Interviewer: The target is a WG repeat-containing protein from Bacteroidota, possibly just one domain of it: MKKFLLLLFAFLLSTESKSQDNEIWFVKCDSLDLNNCGYFDSNGNMKIPYGKYFICFTDTFRTFAIVLKSGEGFIGIDKQENKLFEIYPFDNGPDYISDGTFRIIENNKMGIADTSGKILIKPIYDFTYGFENGIAIVNIGGHSERSDPTDPNCEYYTWAGGYWGIIDRQGNILLELKYNYFWNSSANKFEFINENEAYEIVEGRIIRTK

The starting binder is an antibody Fv, numbered sequentially along each chain: VH: DVQLQESGPSLVKPSQTLSLTCSVTGDSVTSSLWSWIRKFPGNRLEYMGYVEYEGDTYYNPSLKSRISITRDTSKNQYYLDLNSVTTEDTATYYCANLVRGYWGQGTLVTVSA VL: DIVLTQSPATLSVTPGNSVSLSCRASQSYSILVHWYQQKSHESPRLLIKFTTQLHSGIPSRFSGSGSGTDFTLSINSVETEDFGMYFCQQILEKLLTFGGGTKLEIK

Where do they meet?

Designer: The structures and binding effects discussed here are all computed, not measured. The site spans strands and loops, with hydrophobic target residues F54, I55, L68, F74 and P89 and charged ones including K52 and E72. The light chain makes most of the contacts, and the starting design is the first incumbent.

Interviewer: Take heavy-chain Y53->W. This CDR-H2 tyrosine rests against target K52.

Designer: It is predicted to impair binding. The mutant has no reliable placement on the target, perhaps because the larger ring fits poorly beside the lysine.

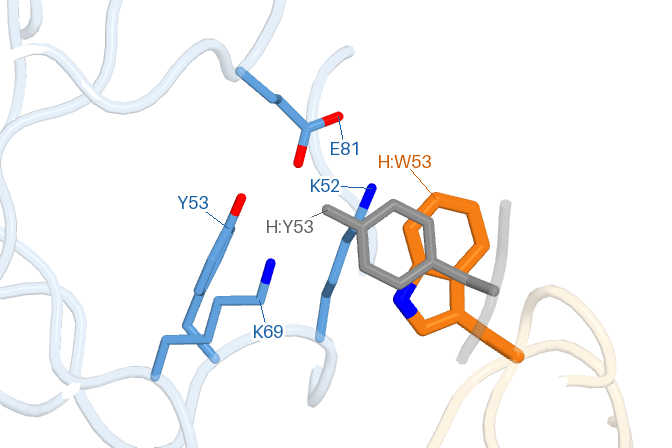
Heavy-chain Y53->W near target K52 and E81, with the old side chain gray, the new one orange and target residues blue. These views use one predicted model apiece and draw its polar contacts as dashes; some don't hold up in repeat predictions, and the text doesn't count them.

Interviewer: What about heavy-chain L98->I with light-chain E93->K? These CDR3 residues only graze target F54 and G71, respectively.

Designer: Predicted affinity increases, and this becomes the incumbent. Heavy-chain I98 packs against target F54, and light-chain K93 forms a salt bridge with target E86. Further bridges join heavy-chain E54 to target K52 and light-chain K94 to target E72, though CDR-L3 loses backbone hydrogen bonds. Reversing a charge near target glutamates plausibly helps, but neither edit is isolated.

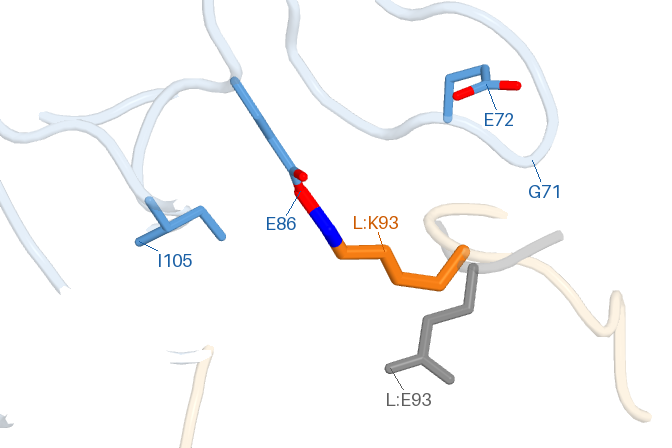
Light-chain E93->K with target G71, E72 and E86.

Interviewer: Heavy-chain Y53 now lies against target P49 and K52, while light-chain L96 brushes target S70 and G71. Suppose we combine Y53->H and L96->N.

Designer: The pair is predicted to be deleterious. No dependable pose emerges. Both edits trade nonpolar surface for polar groups, which may weaken packing.

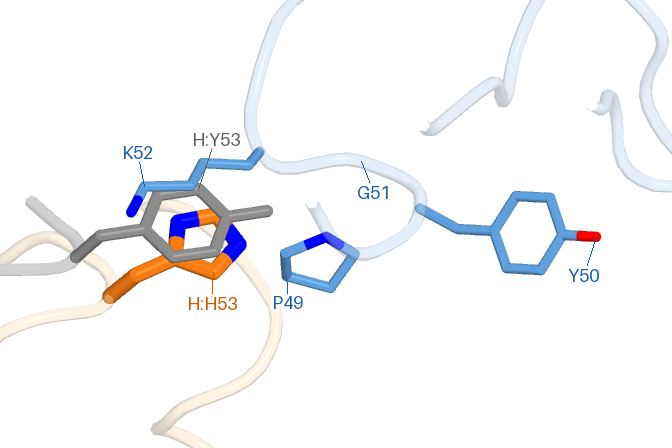
Heavy-chain Y53->H with target P49, Y50, G51 and K52.

Interviewer: And heavy-chain S31->T, in CDR-H1? The serine skims target Y50, G51 and K52.

Designer: That is predicted to be neutral, so the incumbent stays. The threonine makes no consistent target contact, suggesting that this position contributes little.

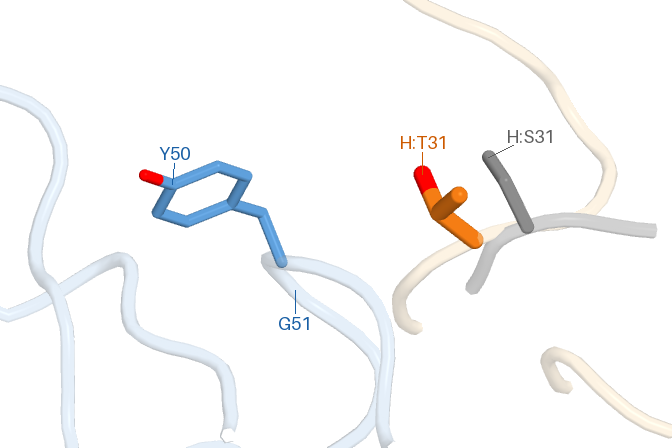
Heavy-chain S31->T beside target Y50 and G51.

Interviewer: Light-chain S30, in CDR-L1, sits against target P89 and F90. What does S30->R do?

Designer: Predicted affinity decreases sharply, and the binding position becomes uncertain. A long, charged side chain probably cannot fit where serine tucks against those rings.

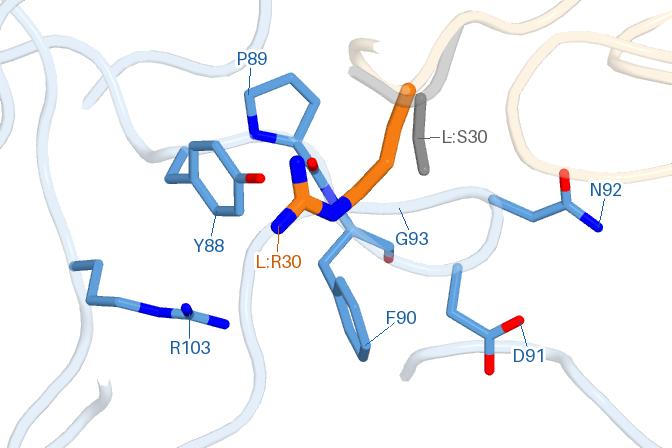
Light-chain S30->R, laid onto the incumbent's pose, with target P89, F90, D91 and N92.

Interviewer: Consider light-chain S30->M with light-chain F50->L. The serine has those same neighbors, and the CDR-L2 phenylalanine covers target F54, I55 and L68.

Designer: Together they are predicted to impair binding severely, leaving no trustworthy pose. Methionine may crowd the target loop, while leucine may cover less of the hydrophobic patch. Either could be responsible.

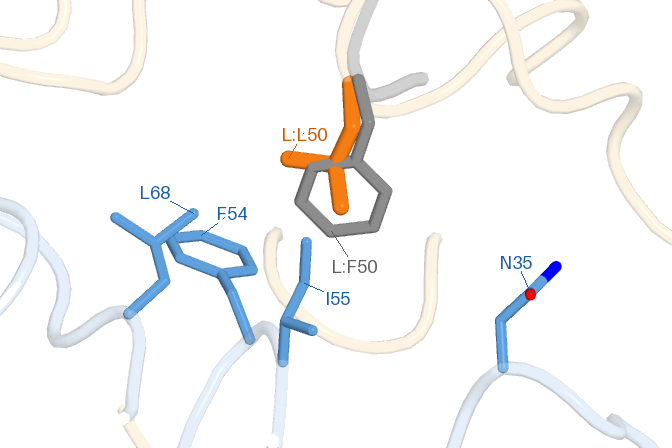
Light-chain F50->L with target N35, F54, I55 and L68.

Interviewer: How about light-chain S28->G? That serine leans on target Y157.

Designer: It is predicted to be strongly deleterious, and the complex is poorly defined. Glycine removes the side chain and frees the backbone, so it may cost both the contact and the shape of CDR-L1.

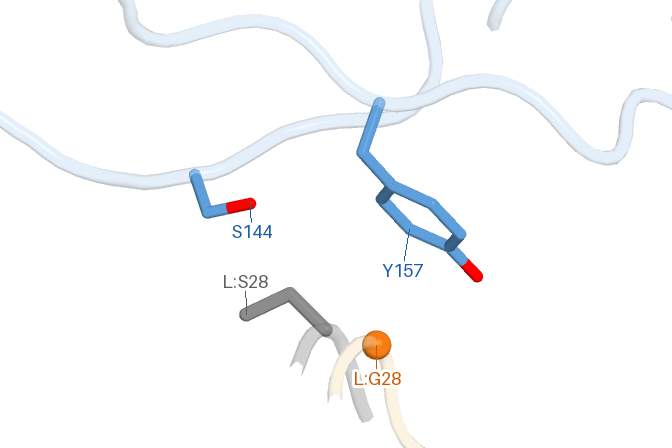
Light-chain S28->G near target S144 and Y157.

Interviewer: Now light-chain L32->P and K94->R. The leucine contacts target F74 and N92. The lysine packs against target G71, shares a backbone hydrogen bond with it, and pairs with target E72.

Designer: Predicted affinity decreases steeply, with no convincing docked arrangement. Arginine keeps the charge, whereas proline removes a backbone hydrogen-bond donor and could distort the loop. That makes proline my suspect, though the pair cannot establish it.

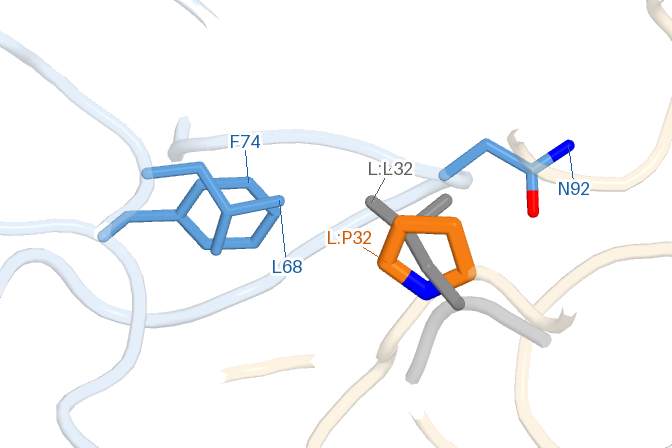
Light-chain L32->P, laid onto the incumbent's pose, with target L68, F74 and N92.

Interviewer: What of heavy-chain Y53->F with light-chain L92->N? The tyrosine meets target P49 and K52. The CDR-L3 leucine nestles against target G73, F74 and P89, with a backbone hydrogen bond to that glycine.

Designer: This mutant is predicted to impair binding greatly, and its placement is unresolved. Asparagine seems ill suited to such nonpolar surroundings, but losing the tyrosine hydroxyl could matter too.

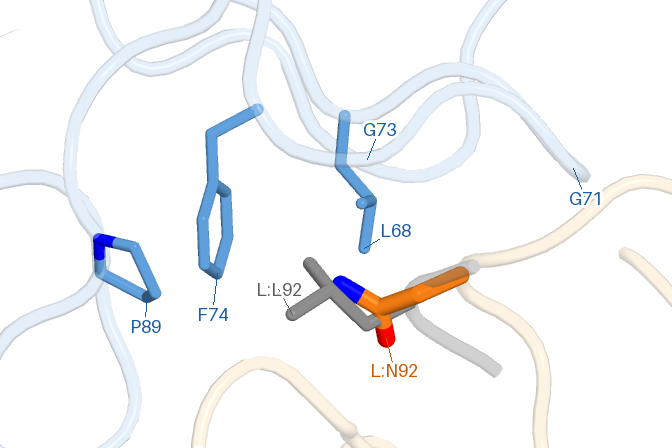
Light-chain L92->N with target L68, G73, F74 and P89.

Interviewer: Take heavy-chain S32->D with light-chain K94->N. The serine hardly reaches target G51, and the lysine engages target G71 and E72.

Designer: The combination is predicted to be highly deleterious. It yields no credible pose. One edit adds a negative charge and the other removes a positive one, which might be unfavorable at a site with several acidic residues. Their shares are unknown.

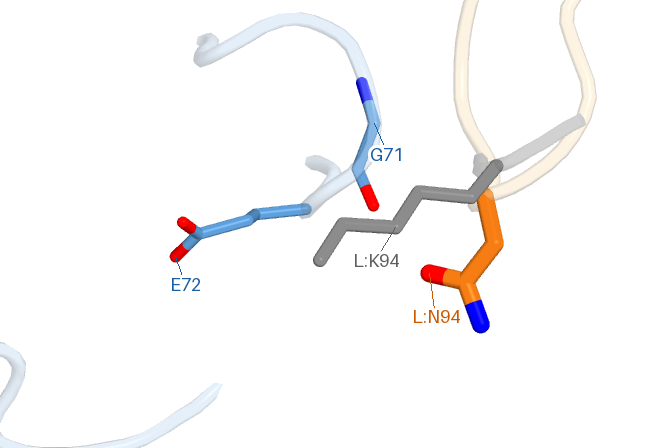
Light-chain K94->N, one of the paired edits, with target G71 and E72.

Interviewer: And light-chain L92->F with K93->E? The leucine fits against target G73, F74 and P89, and the lysine bridges to target E86.

Designer: Predicted affinity decreases by a wide margin, and the mutant cannot be placed with confidence. Restoring glutamate gives up the bridge and may repel target E86, while phenylalanine may be too bulky for the leucine's space.

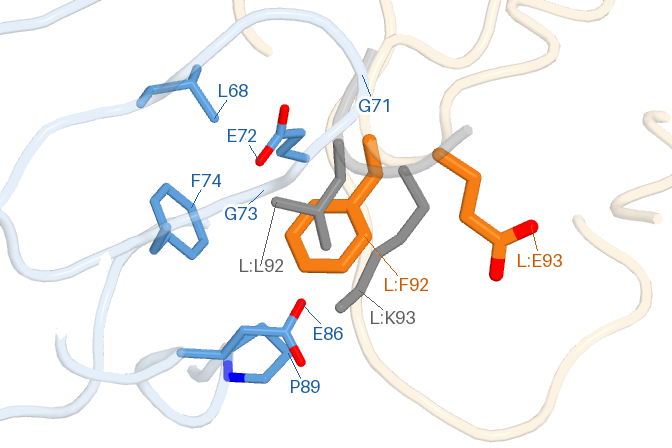
Light-chain L92->F and K93->E with target G73, F74, E86 and P89.

Interviewer: Back at light-chain S30, against target P89 and F90, what does S30->Q give?

Designer: It is predicted to impair binding, though less than arginine. Again the pose is uncertain. Every replacement here, charged, nonpolar or polar, is longer than serine, so limited room is the likeliest explanation.

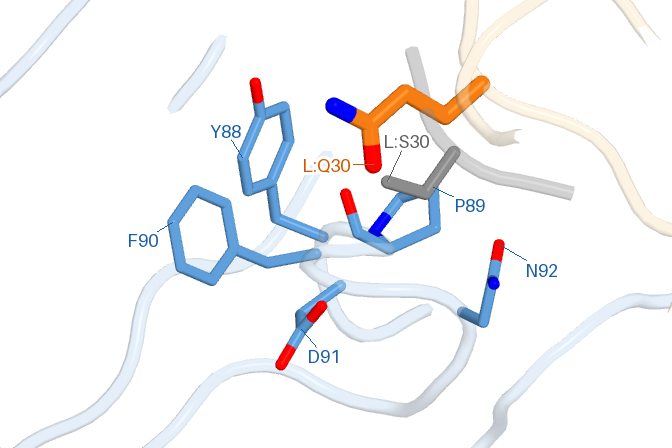
Light-chain S30->Q with target P89, F90, D91 and N92.

Interviewer: Consider light-chain K49->Q and L96->F. The framework lysine forms a salt bridge with target D33 and touches target N35. The leucine has only glancing contact with target S70 and G71.

Designer: They are predicted to improve binding greatly, making this the new incumbent. Light-chain F96 packs against target F54, S70 and G71, while light-chain Q49 scarcely reaches the lysine's former partners. Heavy-chain R100 gains a hydrogen bond to target N36, and light-chain S67 and K93 now pack against target D91 and E72, respectively. The ring probably fills space that leucine leaves open, but the credit belongs to the pair.

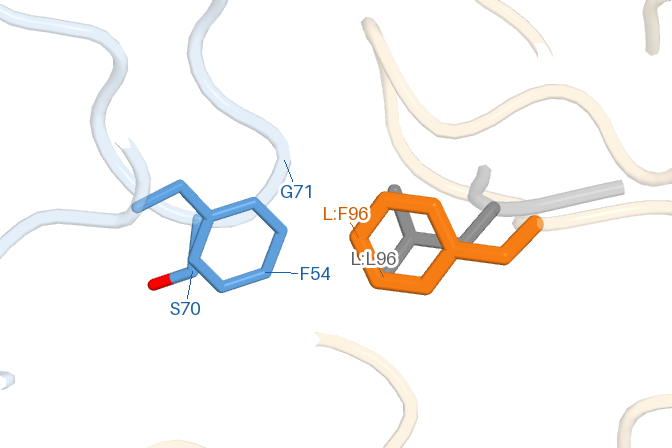
Light-chain L96->F with target F54, S70 and G71.

Interviewer: What about light-chain K94->N alone on this incumbent? The lysine still holds target G71 and forms its salt bridge with target E72.

Designer: The edit is predicted to be beneficial and is carried forward. Asparagine loses the bridge but keeps the packing and backbone hydrogen bond with target G71. Light-chain S26 gains a backbone hydrogen bond to target Y157, although light-chain D70 comes close to like-charged target E155. These contacts don't clearly explain the gain. The earlier loss with this edit may reflect its partner, heavy-chain S32->D, or the different background.

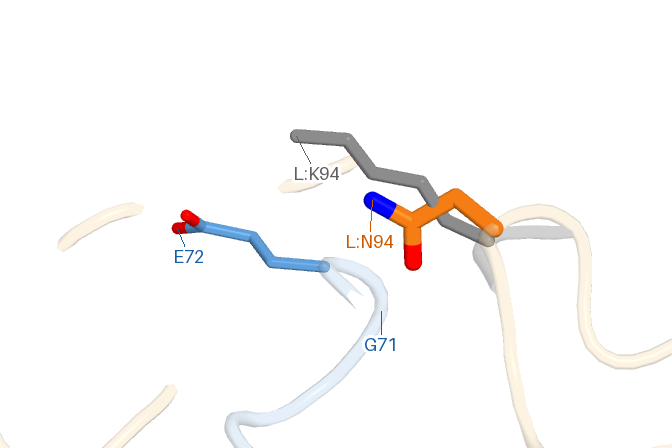
Light-chain K94->N with target G71 and E72.

Interviewer: Which design comes out best overall?

Designer: That last mutant, which carries heavy-chain L98->I and light-chain K49->Q, E93->K, K94->N and L96->F. Its interface is confidently modelled, and its predicted affinity increases greatly over the start. Its sequence is: VH: DVQLQESGPSLVKPSQTLSLTCSVTGDSVTSSLWSWIRKFPGNRLEYMGYVEYEGDTYYNPSLKSRISITRDTSKNQYYLDLNSVTTEDTATYYCANIVRGYWGQGTLVTVSA VL: DIVLTQSPATLSVTPGNSVSLSCRASQSYSILVHWYQQKSHESPRLLIQFTTQLHSGIPSRFSGSGSGTDFTLSINSVETEDFGMYFCQQILKNLFTFGGGTKLEIK

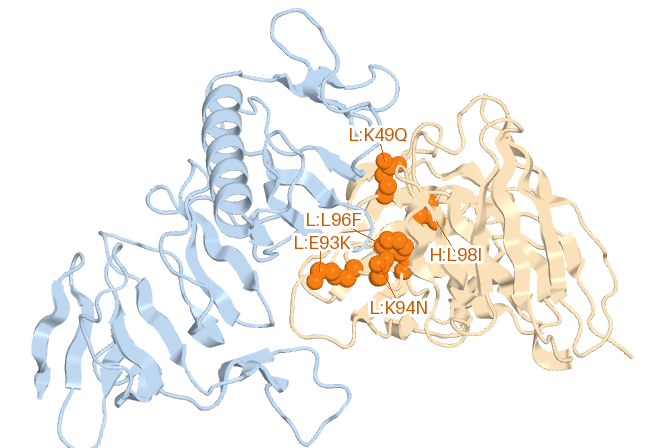
The whole final complex, with the target pale blue, the binder pale orange and side chains that differ from the start as orange spheres.

Interviewer: So what does this target want from a binder?

Designer: The predictions favor nonpolar packing supported by backbone hydrogen bonds. That means aromatic light-chain F50 against target I55 and L68, aromatic light-chain F96 against target F54, and leucines at light-chain 32 and 92 around target F74. A positive charge at light-chain 93 suits target E86. These preferences rest on contacts and paired edits, so they are tentative individually.

Single edits give firmer guidance. The predictions favor small light-chain S30 against target P89 and F90, serine over glycine at light-chain 28, and tyrosine over tryptophan at heavy-chain 53. Light-chain 94 does better as asparagine in the final setting, keeping its backbone bond to target G71 without a salt bridge. They argue against long side chains at light-chain 30 and, less certainly, against proline at light-chain 32, polar or bulkier residues at light-chain 92, and added negative charge near the target's glutamates.